# Side-chain swaps in a minibinder against a bacterial KTSC domain-containing protein

The starting design is an 80-residue, three-helix minibinder that rests mainly with its first helix against a bacterial KTSC domain-containing protein.

Target: MPVQQIRGSSAIERVAYNPLSRELSVWFSGRRRYIYSDVPAEIYQSLCEAGSAGRFVNSAVRGRFDCRADPPRRRYPD

Starting design: SPQAEADFYIMASVARDRAAEGQSPEVKREIDRIAERHFDRFERLMARASKAEEERVRDRVIRRLEGALDRLVREARARQ

Backbone model:
């Protein structure tokens, strides 16, 4: 699974996409990764081509796909 | 929740990119320092927040981050 370093946004360090599981991973700088489920491959392709990864994720990913953290947050489990 | 946490970092990324546009490397480094402090604050508040409070915590810290970045950019512009 290729990991893509993100340029032009220090807040999103890198992304990766598994086309078999359809999971998009996003690493925020210095933080744990967040995994989005059921993400179409074209969303990942567009993210890699975006001039601003942050704006693209905000418009195309935020609030549209189920999300989990890795490692999970434990203090207040849902 | 993971959603509330990821949403914060996404919203912060938009604010950071907007503030950094056209800025010197020195100002960009200060933007990063301000953002990191707010990330740390967000994590601390979220660790103690109930599920009902998470969206409010996210929105509050984002507003503080945006305010801090706006002040930094105004100050940087006035010196140039």
């Amino acid at each position: 699974m290729p990991v893509q370093q993100i340029r032009g946004s220090s807040a999103i360090e890198r992304v990766a996409y598994n086309p078999l599981s359809r999971e998009l991973s996003v690493w925020f700088s210095g933080r744990r990764r967040y995994i989005y489920s059921d993400v179409p491959a074209e969303i990942y392709q567009s993210l890699c081509e975006a001039g601003s990864a942050g704006r693209f994720v905000n418009s195309a990913v935020r609030g549209r796909f189920d999300c989990r953290a890795d490692p999970p947050r434990r203090r207040y489990p849902d | 929740s993971p959603q509330a946490e990821a949403d914060f970092y996404i919203m912060a990324s938009v604010a950071r990119d907007r503030a950094a546009e056209g800025q010197s490397p020195e100002v960009k480094r200060e933007i990063d320092r301000i953002a990191e402090r707010h990330f740390d604050r967000f994590e601390r508040l979220m660790a103690r927040a109930s599920k009902a409070e998470e969206e409010r915590v996210r929105d509050r810290v984002i507003r503080r981050l945006e305010g801090a970045l706006d002040r930094l950019v105004r100050e940087a512009r006035a010196r140039q």

Binder A6, Y9 and I10 cover a patch that includes target F28, Y34 and V57. Binder E5 and D17 hydrogen-bond to target Y34 and S52, respectively, while E36 and D40 on helix 2 form salt bridges with target R31.

All structures and binding outcomes here are computational estimates, and none has been measured. Each trial alters the binder and is compared with the working design, the best so far. Swaps are carried forward only where stated.

## Trial 1: F39R/R48F/E54L

F39R/R48F/E54L is predicted to leave binding about the same. Binder R39 trades packing on target R31 for a hydrogen bond to the target S29 backbone. Binder F48 loses a backbone hydrogen bond to target Y76 and, like L54, only grazes target R73. Gains and losses may cancel.

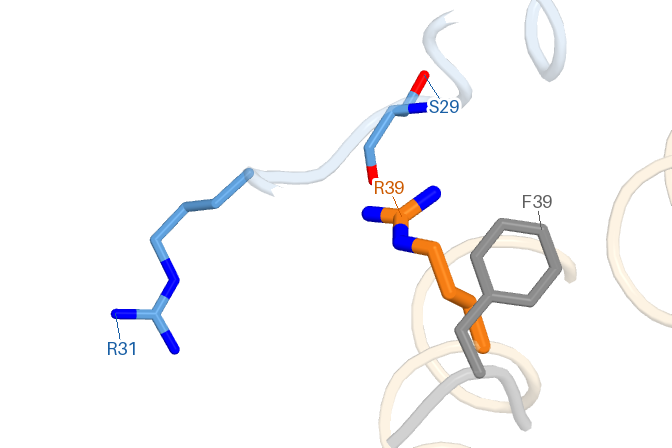
F39R beside target S29 and R31, with the old side chain gray, the new one orange and target residues blue. The close-ups each come from a single predicted structure, whose polar contacts are dashed; the text counts only contacts that most of the models share.

## Trial 2: A6H

A6H is predicted to diminish binding sharply. The binder's alanine sits against target Y34, whereas the histidine variant has no reliable pose. A bulky, polar ring probably fits this spot poorly.

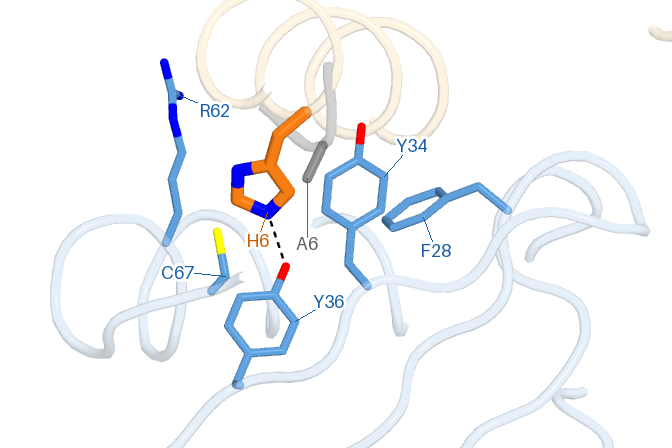
A6H among target F28, Y34, Y36, R62 and C67.

## Trial 3: Y9F/R16M

Y9F/R16M is predicted to boost binding and joins the working design. Binder F9 keeps target F28 and R31 but leaves Y34, while binder M16 packs against target S10 as well as A11. Shedding a hydroxyl and a charge may make burial easier, though neither swap is isolated.

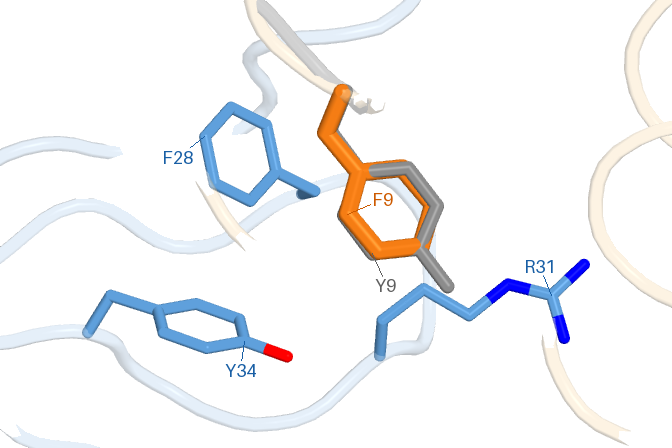
Y9F with target F28, R31 and Y34.

## Trial 4: D7N/S13R/F39W

With D7N/S13R/F39W, predicted binding diminishes greatly, and no pose is dependable. Binder D7 and F39 ordinarily touch target R62 and R31, respectively. Binder S13 hydrogen-bonds to target S9 and nestles against A11 and I12, where arginine may be too large, but any of the swaps could contribute.

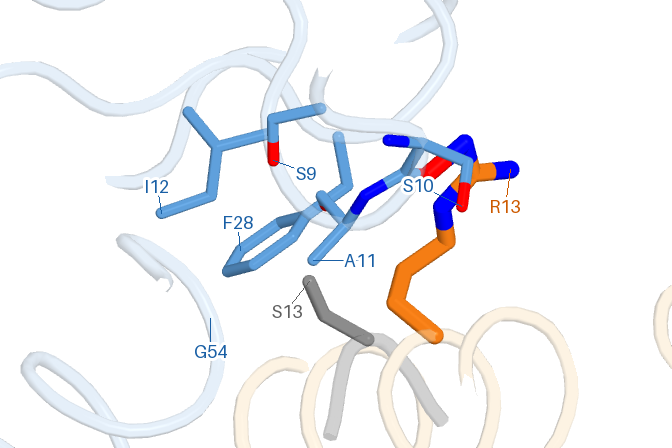
S13R near target S9, S10, A11, I12, F28 and G54.

## Trial 5: E43Q

E43Q has little predicted effect on binding. The binder's glutamate only brushes target R31, and the glutamine only brushes target R73, suggesting that this charge contributes little here.

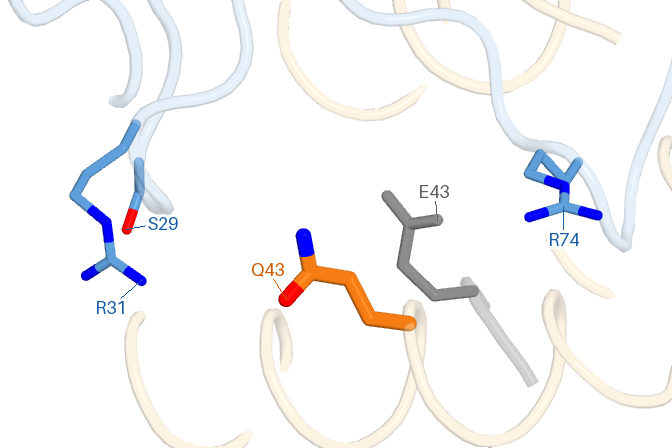
E43Q with target S29, R31 and R74.

## Trial 6: E5V/F9V/E36V

A steep drop in binding is predicted for E5V/F9V/E36V, which cannot be placed with confidence. Valine offers neither binder E5's hydrogen bond to target Y34 nor binder E36's salt bridge to target R31. It also has less reach than binder F9 toward target F28.

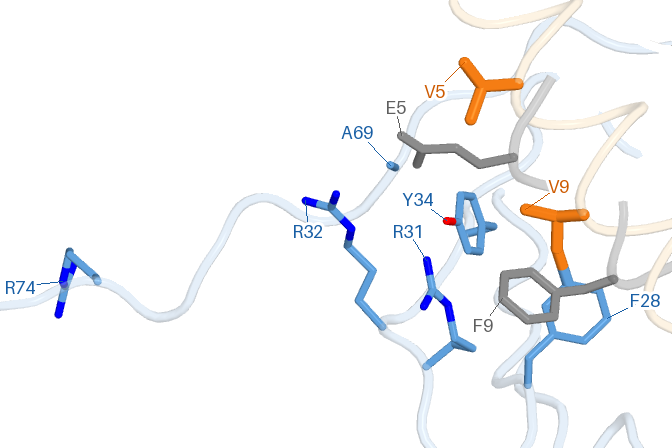
F9V and E5V near target F28, R31, R32, Y34 and A69.

## Trial 7: D17V/R18Q

D17V/R18Q is expected to diminish binding. Binder V17 cannot make aspartate's hydrogen bond to target S52, while position 18 remains at the fringe of target R55. Binder F9, E36 and F39 also lose target R31, so the cost may extend beyond the missing bond.

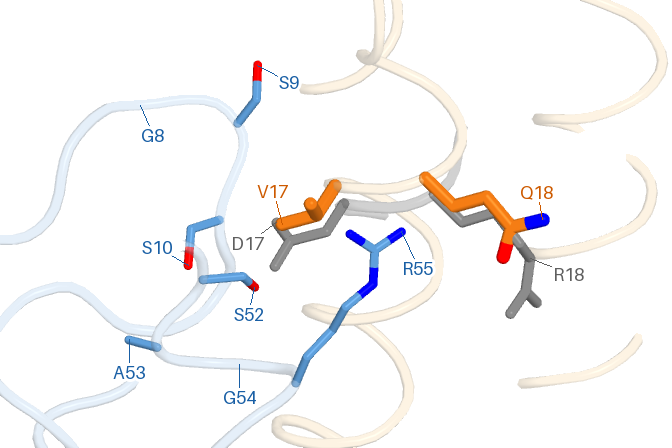
D17V and R18Q near target S9, S10, S52 and R55.

## Trial 8: A6L

Predicted binding diminishes with A6L. The binder's leucine reaches target F28, Y36 and C67 in addition to Y34, so lost contact is not the explanation. Together with A6H, this suggests a space best suited to a small side chain.

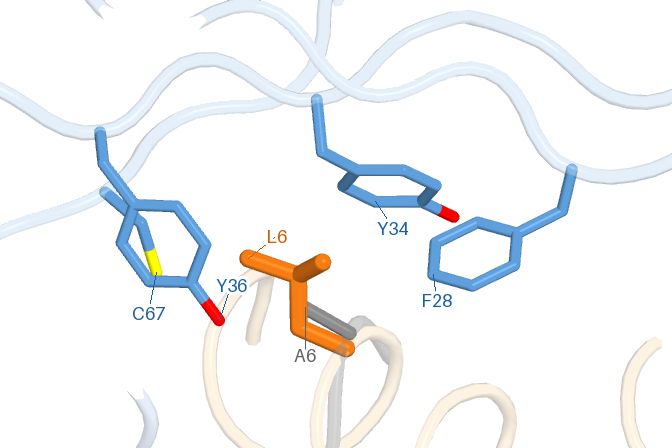
A6L against target F28, Y34, Y36 and C67.

## Trial 9: F9Y/M16N

F9Y/M16N leaves predicted binding essentially unchanged. Binder Y9 regains target Y34, while binder N16 gives up methionine's packing and just skims target A11. Either aromatic ring appears acceptable at position 9.

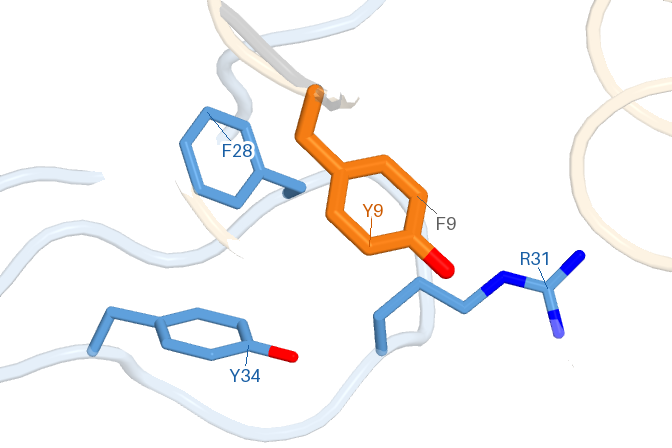
F9Y beside target F28, R31 and Y34.

## Trial 10: D40M

D40M is predicted to boost binding and enters the working design. The binder loses a salt bridge to target R31, which methionine scarcely reaches. Elsewhere, binder S13 gains a hydrogen bond to target S10, and binder D17 gains one to the target G54 backbone. The benefit may be indirect, through a better seating of helix 1.

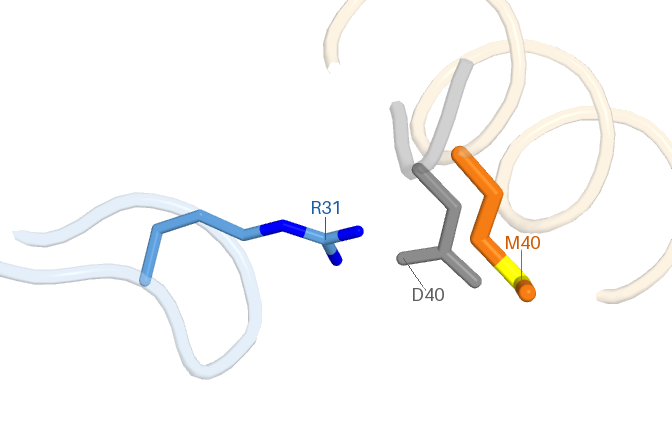
D40M beside target R31.

## Trial 11: I10Y/D17H/M40D

I10Y/D17H/M40D is predicted to diminish binding severely, with no trustworthy pose. Tyrosine may crowd the site binder I10 fills among target F28, V57, N58 and R62. Histidine replaces the binder aspartate bonded to target S52 and G54, and M40D undoes the preceding swap.

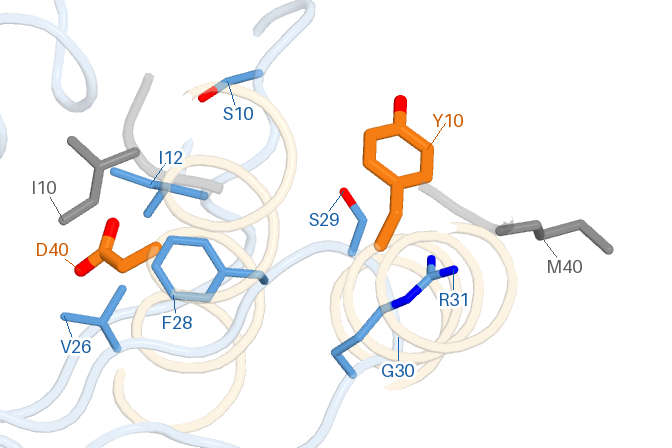
I10Y and M40D, overlaid on the earlier design's pose, with target I12, V26, F28 and R31.

## Trial 12: E5K/D17T/D32S

For E5K/D17T/D32S, computed binding diminishes markedly and the pose is uncertain. Binder E5 pairs with target R32 in the working design, so lysine may be repelled. The other swaps shorten or uncharge hydrogen-bonding partners: binder D17 serves target S52 and G54, and binder D32 serves target S9.

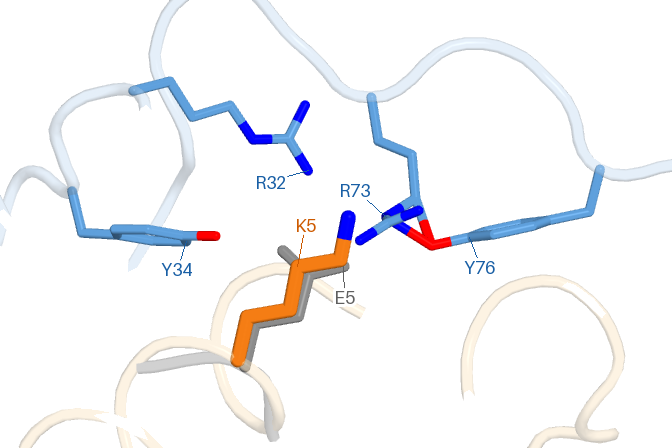
E5K, overlaid on the earlier design's pose, with target R32, Y34, R73 and Y76.

## Trial 13: F39L/M40D

F39L/M40D is predicted to diminish binding. Binder L39 keeps target R31 but loses phenylalanine's contact with target A11. Binder D40 restores its salt bridge to target R31, yet binder D17 loses its bond to the target G54 backbone. Reverting position 40 could itself account for the decline.

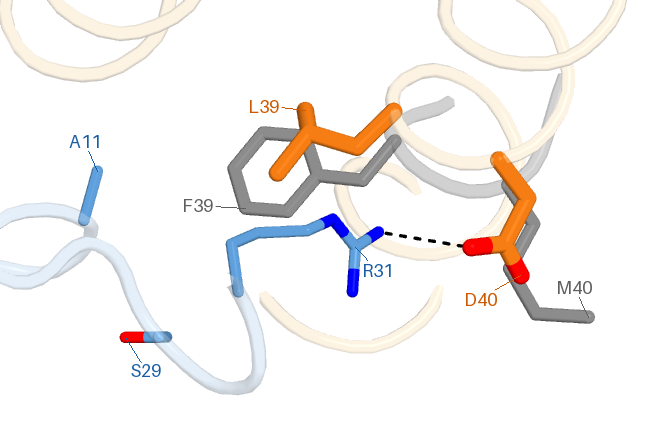
F39L and M40D near target A11, S29 and R31.

## Trial 14: F9L

F9L diminishes modelled binding. The binder's leucine still touches target F28 and R31 and adds Y34, but binder S13 loses target S10 and A11. A flat aromatic ring may seat the helix better than a branched side chain.

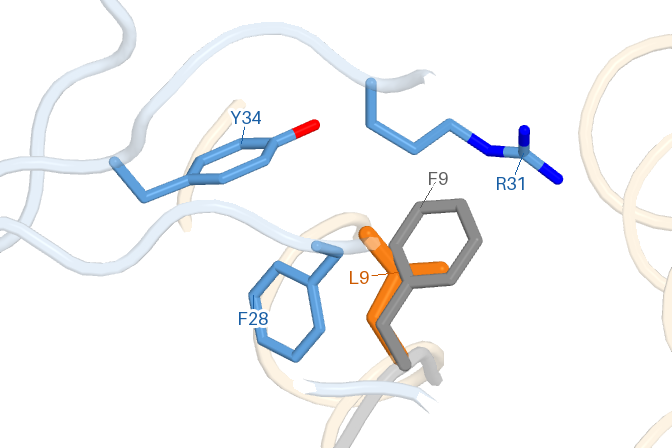
F9L among target F28, R31 and Y34.

## Trial 15: R18D

No appreciable change in binding is predicted for R18D. The binder's arginine lies close to the like charge of target R55, and aspartate forms a salt bridge instead. Water may screen this pairing, limiting its value.

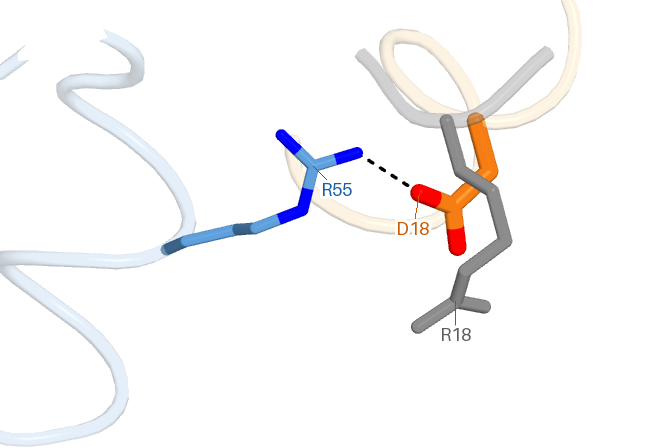
R18D beside target R55.

## Trial 16: I10Y/F39H

I10Y/F39H is expected to diminish binding heavily and yields no convincing pose. Tyrosine again may be too bulky between target F28 and V57, while histidine makes the binder's contact with target A11 and R31 more polar. Neither effect is isolated.

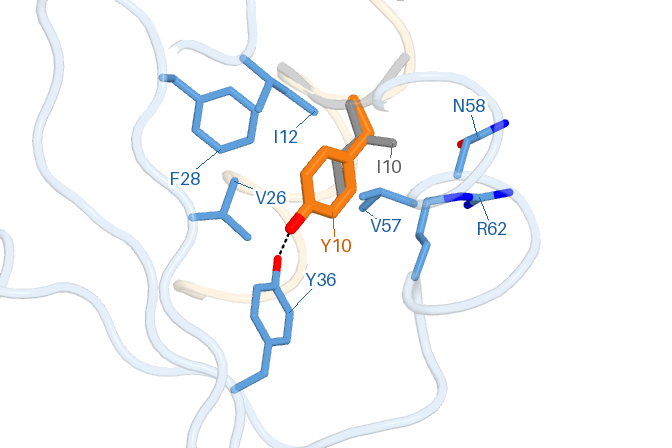
I10Y among target I12, V26, F28, Y36, V57, N58 and R62.

## Trial 17: I10V/F39L/A47G

Predicted binding diminishes substantially with I10V/F39L/A47G. Binder V10 keeps isoleucine's partners but may fill the space less well, and binder L39 loses target A11. Binder position 47 has no lasting target contact before or after, though glycine could loosen helix 2. The contacts alone do not explain so large a drop.

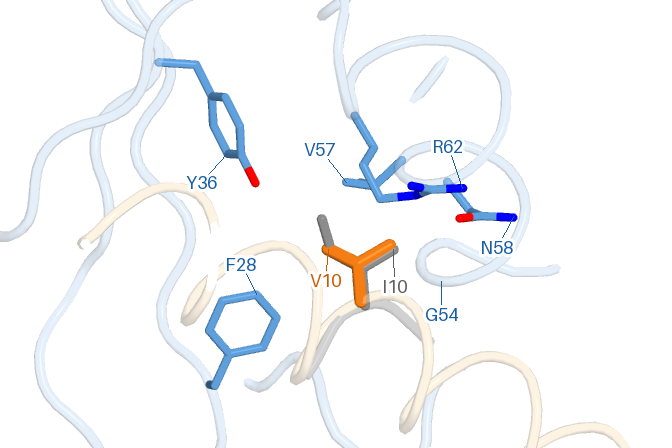
I10V with target F28, V57, N58 and R62.

## Trial 18: R18D/R58Y/I62G

R18D/R58Y/I62G is predicted to boost binding and becomes the working design. Binder D18 pairs with target R55, and binder Y58 removes a positive charge near target R62 while hardly contacting it. Binder position 62 stays off the interface. Since R18D alone is about neutral, the gain probably involves the helix 3 swaps, possibly through reduced repulsion.

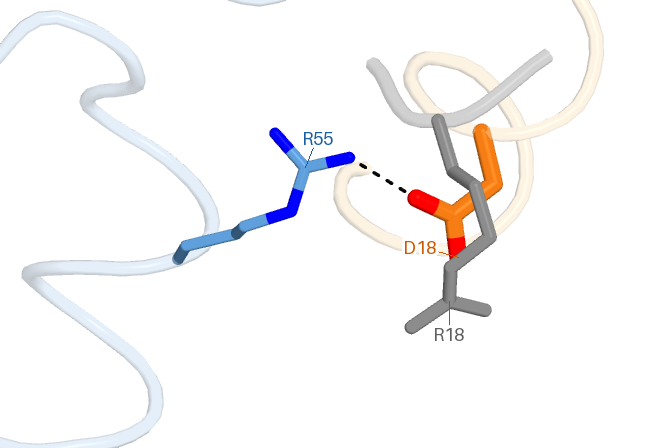
R18D with target R55.

## The final design and what the target wants

The best design, from trial 18, carries Y9F/R16M/R18D/D40M/R58Y/I62G. Its interface is modelled with confidence, and its predicted binding is far stronger than the starting design's.

Final design: SPQAEADFFIMASVAMDDAAEGQSPEVKREIDRIAERHFMRFERLMARASKAEEERVYDRVGRRLEGALDRLVREARARQ

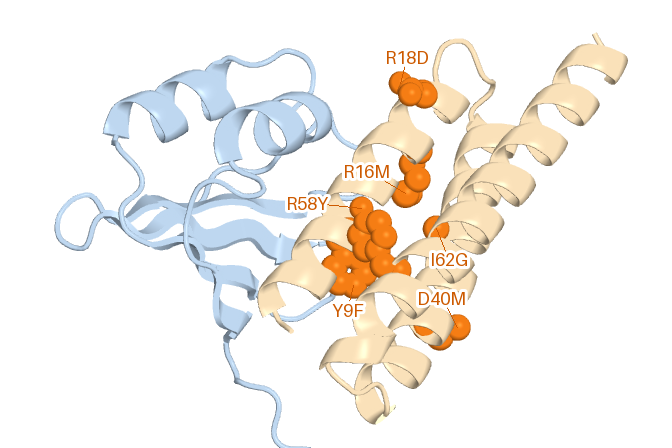
The final complex, with the target pale blue, the binder pale orange and side chains that differ from the start as orange spheres.

The predictions favor a close fit between binder helix 1 and the patch around target F28, Y34 and V57. This calls for a small residue at binder position 6, an aromatic ring at 9 and isoleucine at 10, although position 10 changes only alongside other swaps. On similarly combined evidence, they favor keeping binder E5 by target R32 and Y34, S13 and D17 by target S9, S10 and S52, and E36 and F39 by target R31.

Around this core, the predictions prefer methionine to aspartate at binder position 40 and tentatively favor less positive charge facing target R55 and R62. They argue against extra bulk at binder position 6, and probably at 10 and 13, and against losing the ring at 9. Extra contacts or salt bridges do not by themselves boost predicted binding.